Biochemist: The starting design is a 63-residue minibinder against the ferric uptake regulation protein from Bacteroidales. How does it sit?

Target: MNHQAFTALLAAHDIRPTANRLLIAATLANAASPLSMKEIEQQIQSIDKSSISRTLNLFYAHHLVHALDDGTGSVKYELCHAKHADNDEDAHVHFFCEQCHRTFCLRETPLPTLTLPADYLVQQVQLIVKGICPACRTKGKTRL

Starting design: LPGIEYEFEEIEEWAEVDGEYRLVKVFVARYRKDGEWKTIKLYVDPEDTVEEFLQYLEIVWND

Folding the sequences together gives this model.
């Protein structure tokens, strides 16, 4: 990740870059999976919960992050790679492994096309597939 | 920040914030990466800390 790229990313979402905001954005970008507020706090021990919460709310309001409920009891956050606030083009399938409890971002698996009744304004689509991830399937098969 | 060669400075600058012109705190770091000196200069909110800035610098440096 590049400092100039993160500064430009925040600016493109009408967010003035500060060290705190860049640190949280960089932490989300470097994560292998969506992070809960607690996981962000654990990685950025220099920032208190209220500062993290305010920043995530700002990012959400400016469409920089997606908020995801993967069934673990905590909201998870990930950077949105979609262009402007009027789309969900960075939408992709998430996979929750019930064995290791990890959430995988299947970025090359687009969401299926949905046809809704007239007059519904779609703002977000989330798809969570639950099952056993490849690594855990391999562990389960070694006993046979 | 182990292994990172850098110089840090806290300064103040006049800036327009939310339609008001006021003195704001700025963190500046000069750091060495791949044989080059680079600079990060960022405005900070009053509750932001040096530790947060340095942790960000570490992320940028390791990238």
């Amino acid at each position: 990740m590049n400092h100039q790229a993160f500064t430009a990313l925040l600016a493109a979402h009408d967010i003035r870059p500060t060290a705190n905001r860049l640190l949280i954005a960089a932490t989300l970008a470097n994560a292998a999976s969506p992070l809960s507020m607690k996981e962000i706090e654990q990685q950025i021990q220099s920032i208190d919960k209220s500062s993290i919460s305010r920043t995530l709310n700002l990012f959400y309001a400016h469409h920089l992050v997606h908020a995801l409920d993967d069934g673990t009891g905590s909201v998870k956050y990930e950077l949105c790679h979609a262009k402007h606030a009027d789309n969900d083009e960075d939408a992709h399938v998430h996979f929750f492994c019930e064995q290791c409890h990890r959430t995988f971002c299947l970025r090359e698996t687009p969401l299926p096309t949905l046809t809704l009744p007239a007059d519904y304004l779609v703002q977000q689509v989330q798809l969570i597939v639950k099952g056993i991830c490849p690594a855990c399937r391999t562990k389960g098969k070694t006993r046979l | 920040l182990p292994g990172i060669e850098y110089e840090f400075e806290e300064i103040e600058e006049w800036a327009e914030v939310d339609g008001e012109y006021r003195l704001v705190k700025v963190f500046v770091a000069r750091y060495r990466k791949d044989g080059e000196w680079k600079t990060i200069k960022l405005y900070v909110d009053p509750e932001d800390t040096v530790e947060e800035f340095l942790q960000y610098l570490e992320i940028v440096w390791n990238d």

Structural biologist: Its first helix lies against target Ala19, Asn20, Leu22 and Leu23, and joins its third strand in contacting target His3. Acidic loop residues pair with target Arg16 and Arg54. All structures and binding outcomes here are computed predictions, not measurements.

Biochemist: The first round is F53I. Binder Phe53, in the helix, rests on target Ala19. Does the variant gain or lose affinity?

Structural biologist: It loses predicted affinity, and no reliable pose emerges. Isoleucine may cover the small alanine less well than a flat ring does. The starting design remains the reference, our best so far.

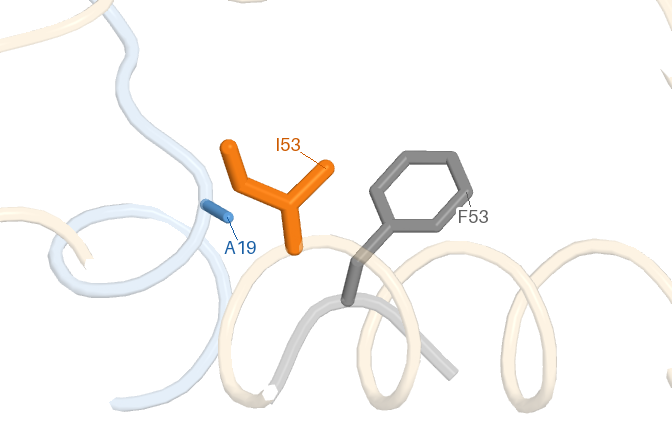
F53I beside target Ala19, with the old side chain gray, the new one orange and target residues blue. Only one of the repeated predictions is pictured each time, with dashes for its possible hydrogen bonds; the text counts only contacts that most of the models share.

Biochemist: Binder Tyr56, also helical, hydrogen-bonds to target His3 and lies against it, Leu22 and Leu23. Does Y56R hold the target more firmly?

Structural biologist: No, far less firmly in the prediction, with no dependable placement. A flexible, charged arginine probably suits those leucines poorly.

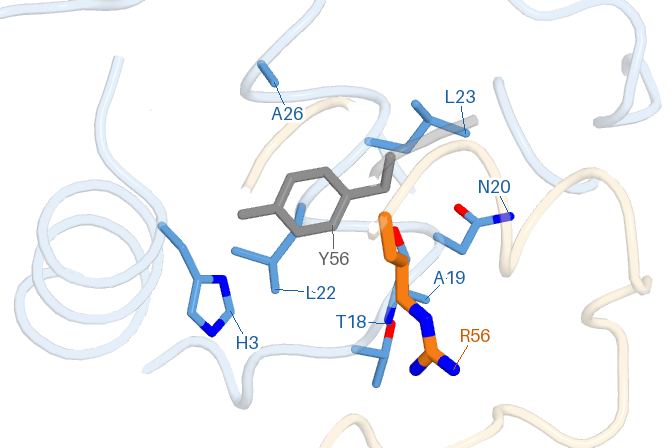
Y56R overlaid on the earlier pose, near target His3, Leu22 and Leu23.

Biochemist: Binder Asp45, in a loop, forms a salt bridge with target Arg16. Is the binder improved by D45P?

Structural biologist: It appears so; predicted binding improves. Pro45 gives up the salt bridge and rests on target Thr18, while binder Glu16 gains a backbone hydrogen bond to target Arg16. Proline may stiffen the loop in a useful shape. This becomes the reference.

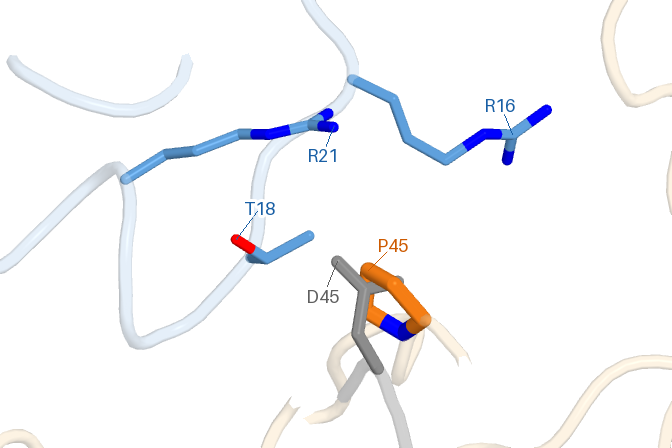
D45P with target Arg16, Thr18 and Arg21.

Biochemist: Y56S removes the binder ring that meets target His3, Leu22 and Leu23. Would binding be weaker or stronger?

Structural biologist: Much weaker, the prediction says, and the pose is uncertain. Serine keeps a hydroxyl, but is probably too short to reach the histidine or cover the leucines.

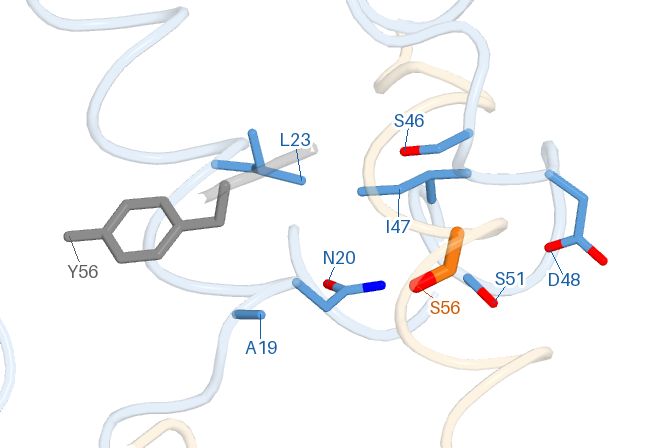
Y56S overlaid on the earlier pose, with target Ala19, Asn20 and Leu23 among the residues shown.

Biochemist: Binder Ile40, on the third strand, leans on target His3. Should I40N count as a gain of binding?

Structural biologist: No, it is a large predicted loss, without a trustworthy pose. Asparagine is more polar and less suited to strands, so both contact and fold might suffer.

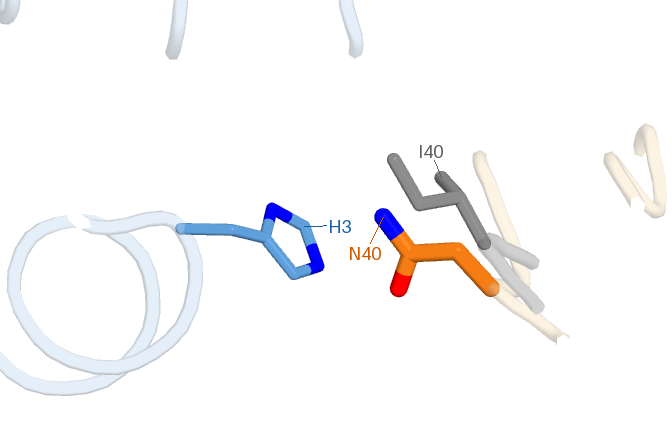
I40N overlaid on the earlier pose, beside target His3.

Biochemist: This round pairs Y56F with D63N. Binder Tyr56 hydrogen-bonds to target His3, while the terminal Asp63 grazes target Met1 and Asn2. Is affinity gained or lost?

Structural biologist: Predicted affinity falls, and the binding arrangement is unresolved. Phenylalanine lacks the hydroxyl for that hydrogen bond, a plausible cause, but the two replacements cannot be separated here. Neither is kept.

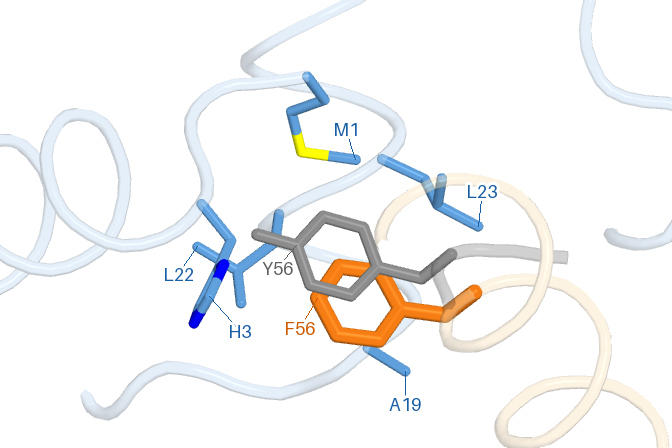
Y56F with target Met1, His3, Ala19, Leu22 and Leu23.

Biochemist: Now E52G accompanies D63N. Binder Glu52, in the helix, hydrogen-bonds to target Asn20 and contacts Ser46 and Ile47; binder Asp63 skims the target's first two residues. Is the target held more firmly?

Structural biologist: Yes, far more firmly, as modelled. Gly52 makes little contact, while Asn63 hydrogen-bonds to target Asn30 and the Met1 backbone. Binder Asp48 gains hydrogen bonds to target Asn20 and the backbones of Ala19 and Asn20. Removing glutamate may let that loop settle closer, though neither replacement can take sole credit. Both enter the reference.

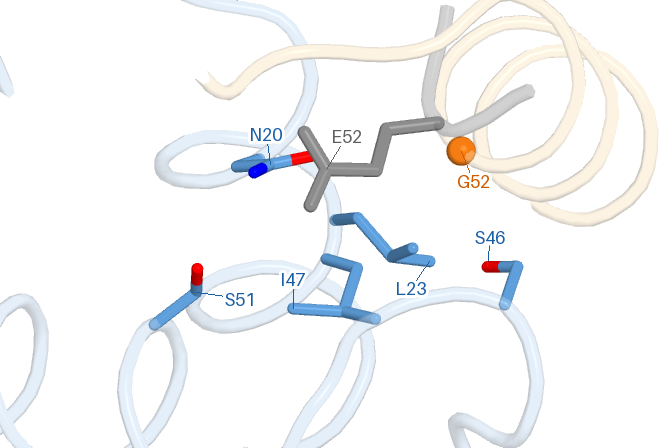
E52G with target Asn20, Leu23, Ser46, Ile47 and Ser51.

Biochemist: Binder Val17, on the first strand, brushes target Arg16, and binder Phe53 covers target Ala19. Do V17R and F53L together improve things?

Structural biologist: It appears not; predicted binding worsens sharply, leaving no credible pose. The new arginine could repel target Arg16, and leucine could fit less well than the ring. Either might be responsible.

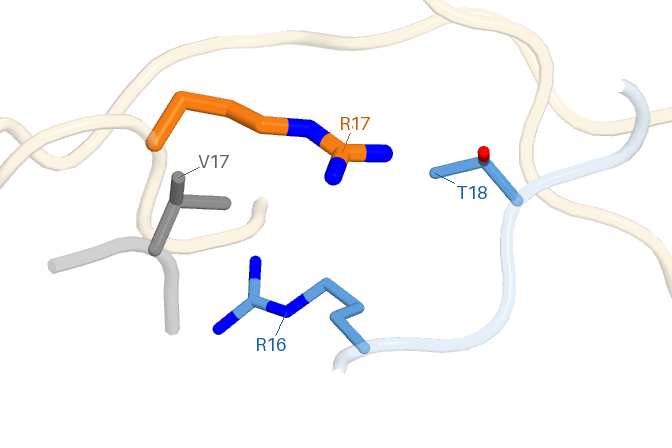
V17R with target Arg16 and Thr18.

Biochemist: Binder Leu42, on the third strand, contacts target His3, Pro17, Ala19 and Leu22. Binder Gln55, in the helix, touches target Leu23 and Ile44 and hydrogen-bonds to Ser46 and the Gln43 backbone. Would L42K with Q55M bind more weakly or more strongly?

Structural biologist: Far more weakly, by prediction, and the complex cannot be placed reliably. Lysine brings charge into a largely nonpolar spot, and methionine lacks glutamine's hydrogen-bonding amide. Both could contribute.

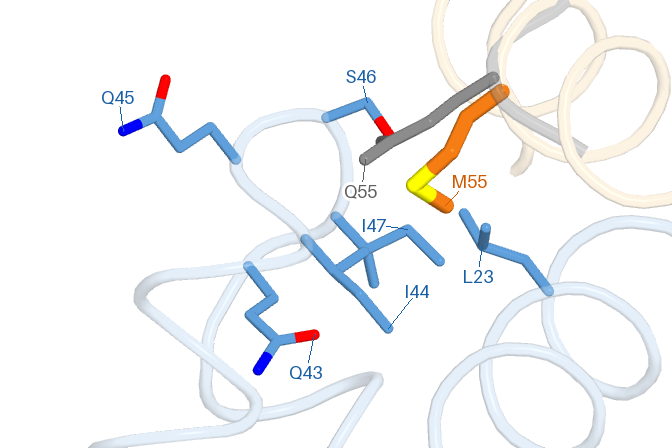
Q55M overlaid on the earlier pose, near target Leu23, Gln43, Ile44 and Ser46.

Biochemist: Binder Ile59, further along the helix, sits against target Ala26. Is I59Q a gain-of-binding variant?

Structural biologist: No, it is expected to lose heavily. With no settled pose, I can only infer that a polar amide is a poor substitute at this small hydrophobic contact.

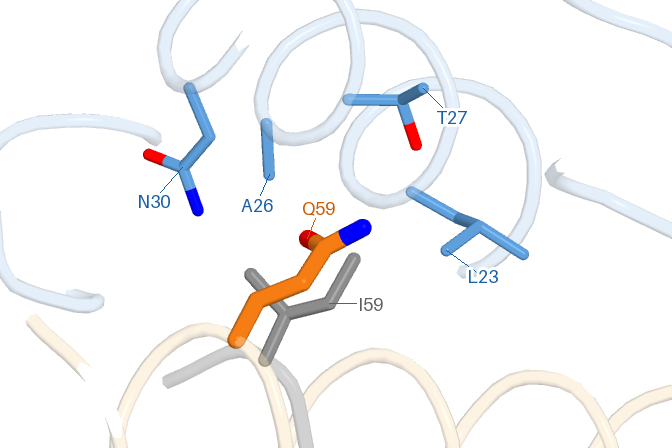
I59Q overlaid on the earlier pose, with target Leu23, Ala26, Thr27 and Asn30.

Biochemist: Binder Glu16 has its backbone hydrogen bond to target Arg16, and binder Asp48 bonds to target Thr18, Ala19 and Asn20. Tell me whether E16D with D48N gains or loses affinity.

Structural biologist: It loses much of its predicted affinity. Asp16 keeps the backbone bond. Asn48 still bonds to the target backbone at Ala19 and Asn20, but no longer to the Thr18 and Asn20 side chains. Binder Gln55 leaves target Ile44 and binder Asn63 loses its bond to target Met1, although binder Val60 reaches target Asn2. A carboxylate probably suits the exposed backbone amides at the start of this target helix better, but D48N is not tested alone.

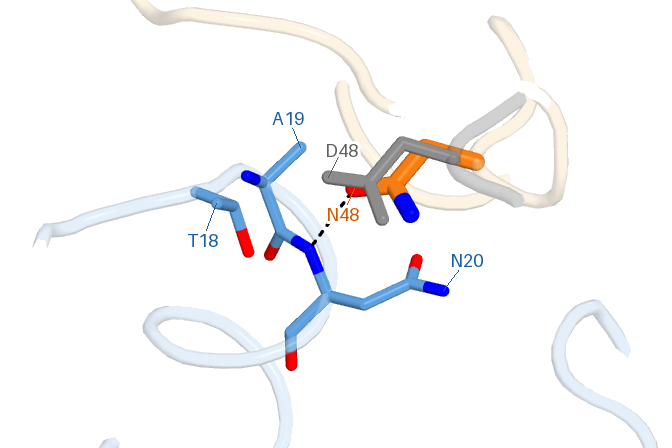
D48N with target Thr18, Ala19 and Asn20.

Biochemist: Suppose D48N comes with E47Y. Binder Asp48 has those same bonds, and its loop neighbour Glu47 only lightly touches target Asn20, Ser51 and Arg54. Is the hold firmer?

Structural biologist: No, the computed hold is far looser, with no clear pose. Two large losses sharing D48N point toward the aspartate, though a bulky tyrosine could do its own harm.

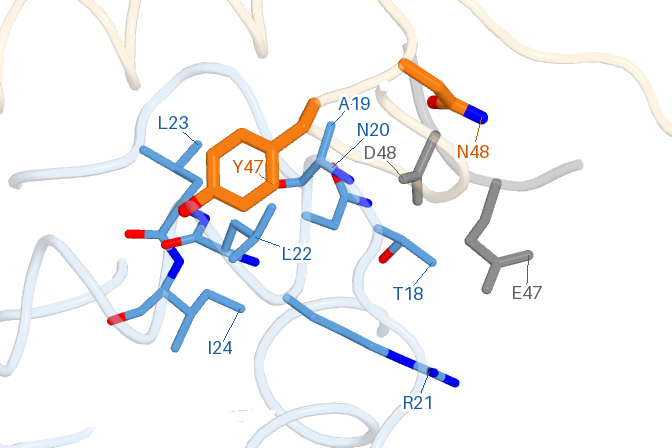
D48N and E47Y overlaid on the earlier pose, beside target residues Thr18 through Ile24.

Biochemist: Binder Glu51, in the helix, just grazes target Ser46. Does E51S improve the design?

Structural biologist: Apparently not; modelled binding is much worse. Ser51 still grazes that serine, but binder Gln55 loses target Ile44, and binder Asn63 loses its bond to target Asn30. The local contact doesn't explain such a drop; perhaps serine makes the helix less stable.

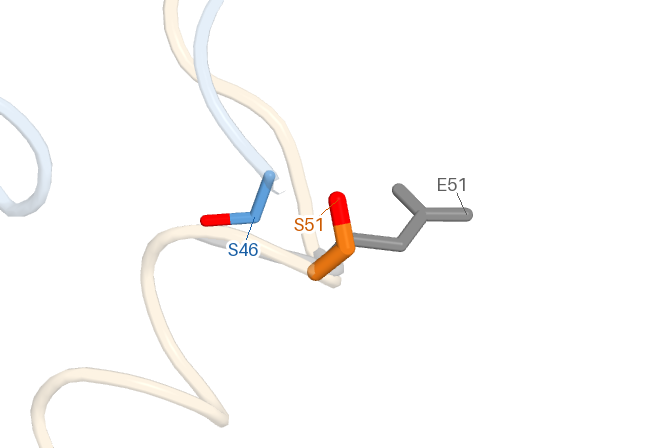
E51S beside target Ser46.

Biochemist: Binder Gln55 lies against target Leu23 and Ile44 and bonds to Ser46 and the Gln43 backbone. Would Q55L alone be weaker or stronger?

Structural biologist: Much weaker is the prediction. Leu55 retains only target Leu23, and binder Asn63 loses its bonds to target Met1 and Asn30. This site seems to need glutamine's combination of a nonpolar stem and a hydrogen-bonding tip.

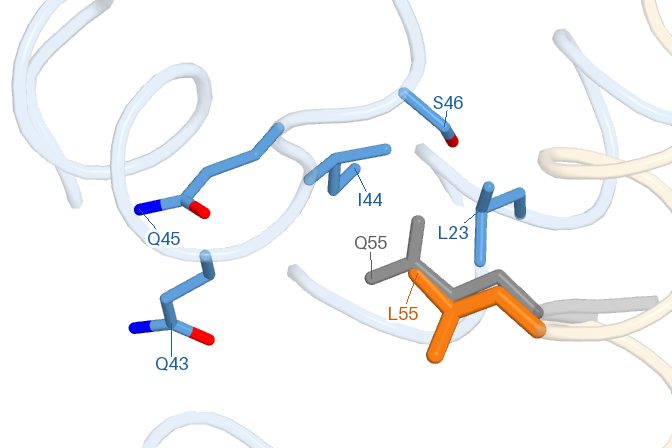
Q55L with target Leu23 and Gln43 through Ser46.

Biochemist: Binder Leu42 nestles among target His3, Pro17, Ala19 and Leu22. Should L42A be considered a gain of binding?

Structural biologist: Yes, it gains predicted binding. Ala42 touches only target Ala19, but its neighbours engage: binder Lys41 gains a backbone hydrogen bond to target His3, and binder Tyr43 meets target Pro17, bonding backbone to backbone. Binder Gln55 and Val60 lose contact with target Ile44 and His3, respectively. The smaller side chain probably lets the strand approach more closely. L42A joins the reference.

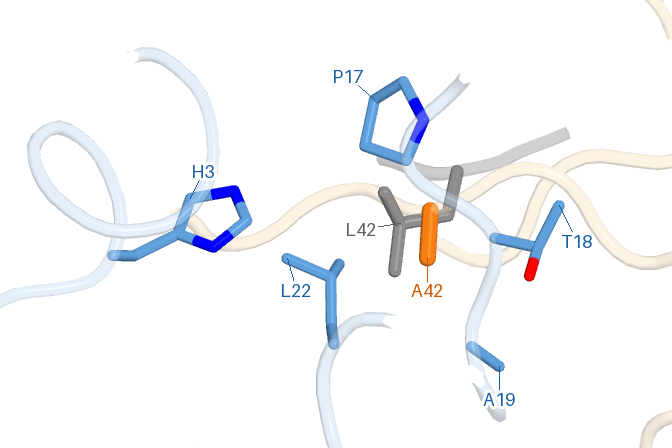
L42A with target His3, Pro17, Thr18, Ala19 and Leu22.

Biochemist: Binder Glu16, on the first strand, bonds through its backbone to target Arg16. Does E16R gain or lose affinity?

Structural biologist: Neither; predicted affinity is about the same. The backbone bond persists, which may explain why reversing the charge matters so little. The reference keeps glutamate.

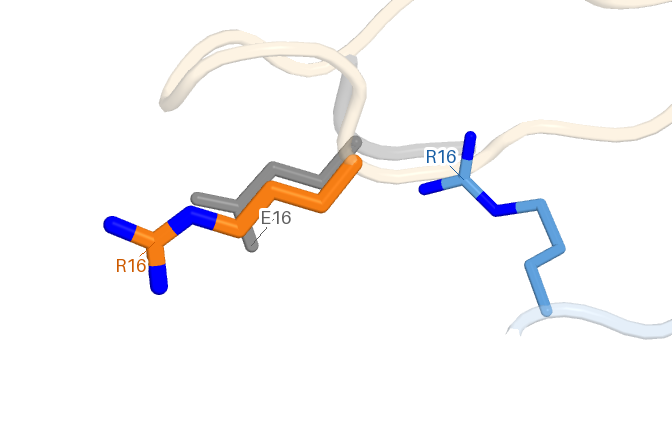
Binder replacement E16R beside target Arg16.

Biochemist: Binder Ala42 rests on target Ala19. I'm curious whether A42Q leaves the target more firmly bound.

Structural biologist: No, far less firmly, as computed. Gln42 hydrogen-bonds to the target's Pro17 backbone and touches Pro17, Thr18 and Leu22, but binder Lys41 and Tyr43 lose the contacts they gained with alanine. Like leucine, glutamine probably holds the strand away.

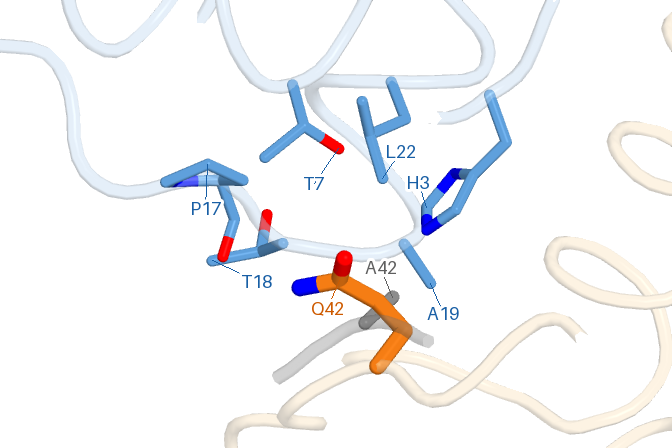
A42Q with target His3, Thr7, Pro17, Thr18, Ala19 and Leu22.

Biochemist: Which design comes out best overall?

Structural biologist: The one carrying L42A, D45P, E52G and D63N, predicted to bind far better than the start, with a confidently modelled interface.

Final design: LPGIEYEFEEIEEWAEVDGEYRLVKVFVARYRKDGEWKTIKAYVPPEDTVEGFLQYLEIVWNN

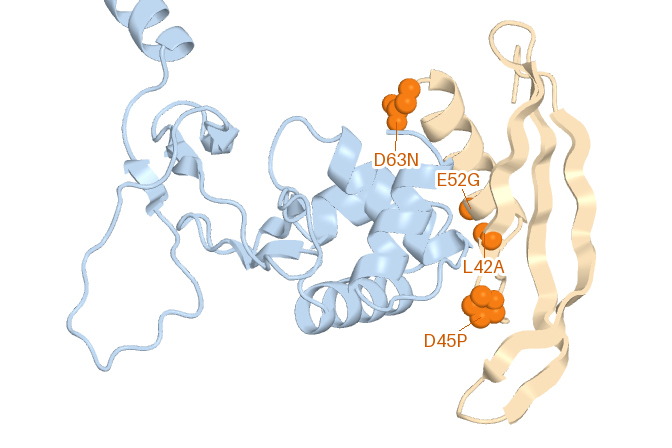
The whole final complex, with the target pale blue, the binder pale orange and side chains that differ from the start as orange spheres.

Biochemist: What does this target want from a binder?

Structural biologist: The predictions favor a binder helix with Tyr56 bonding to target His3 and covering the hydrophobic patch of Phe6, Leu22, Leu23 and Ala26. Around it, they prefer aromatic Phe53 over target Ala19, nonpolar Ile59 against target Ala26, and the amide of Gln55 reaching target Gln43 and Ser46.

On the binder's third strand, they favor hydrophobic Ile40 and a small residue at 42, leaving room for backbone hydrogen bonds. In the following loop, they favor Pro45 and probably a carboxylate at 48, facing target Thr18 through Asn20. Binder Gly52 and Asn63 are supported as a pair, and Glu51 is worth keeping despite its slight contact.

They argue against removing the aromatic rings, putting polar or charged groups at hydrophobic contacts, stripping the amide from binder position 55, or adding bulk at 42. Binder position 16, which makes its contact through the backbone, tolerates either charge.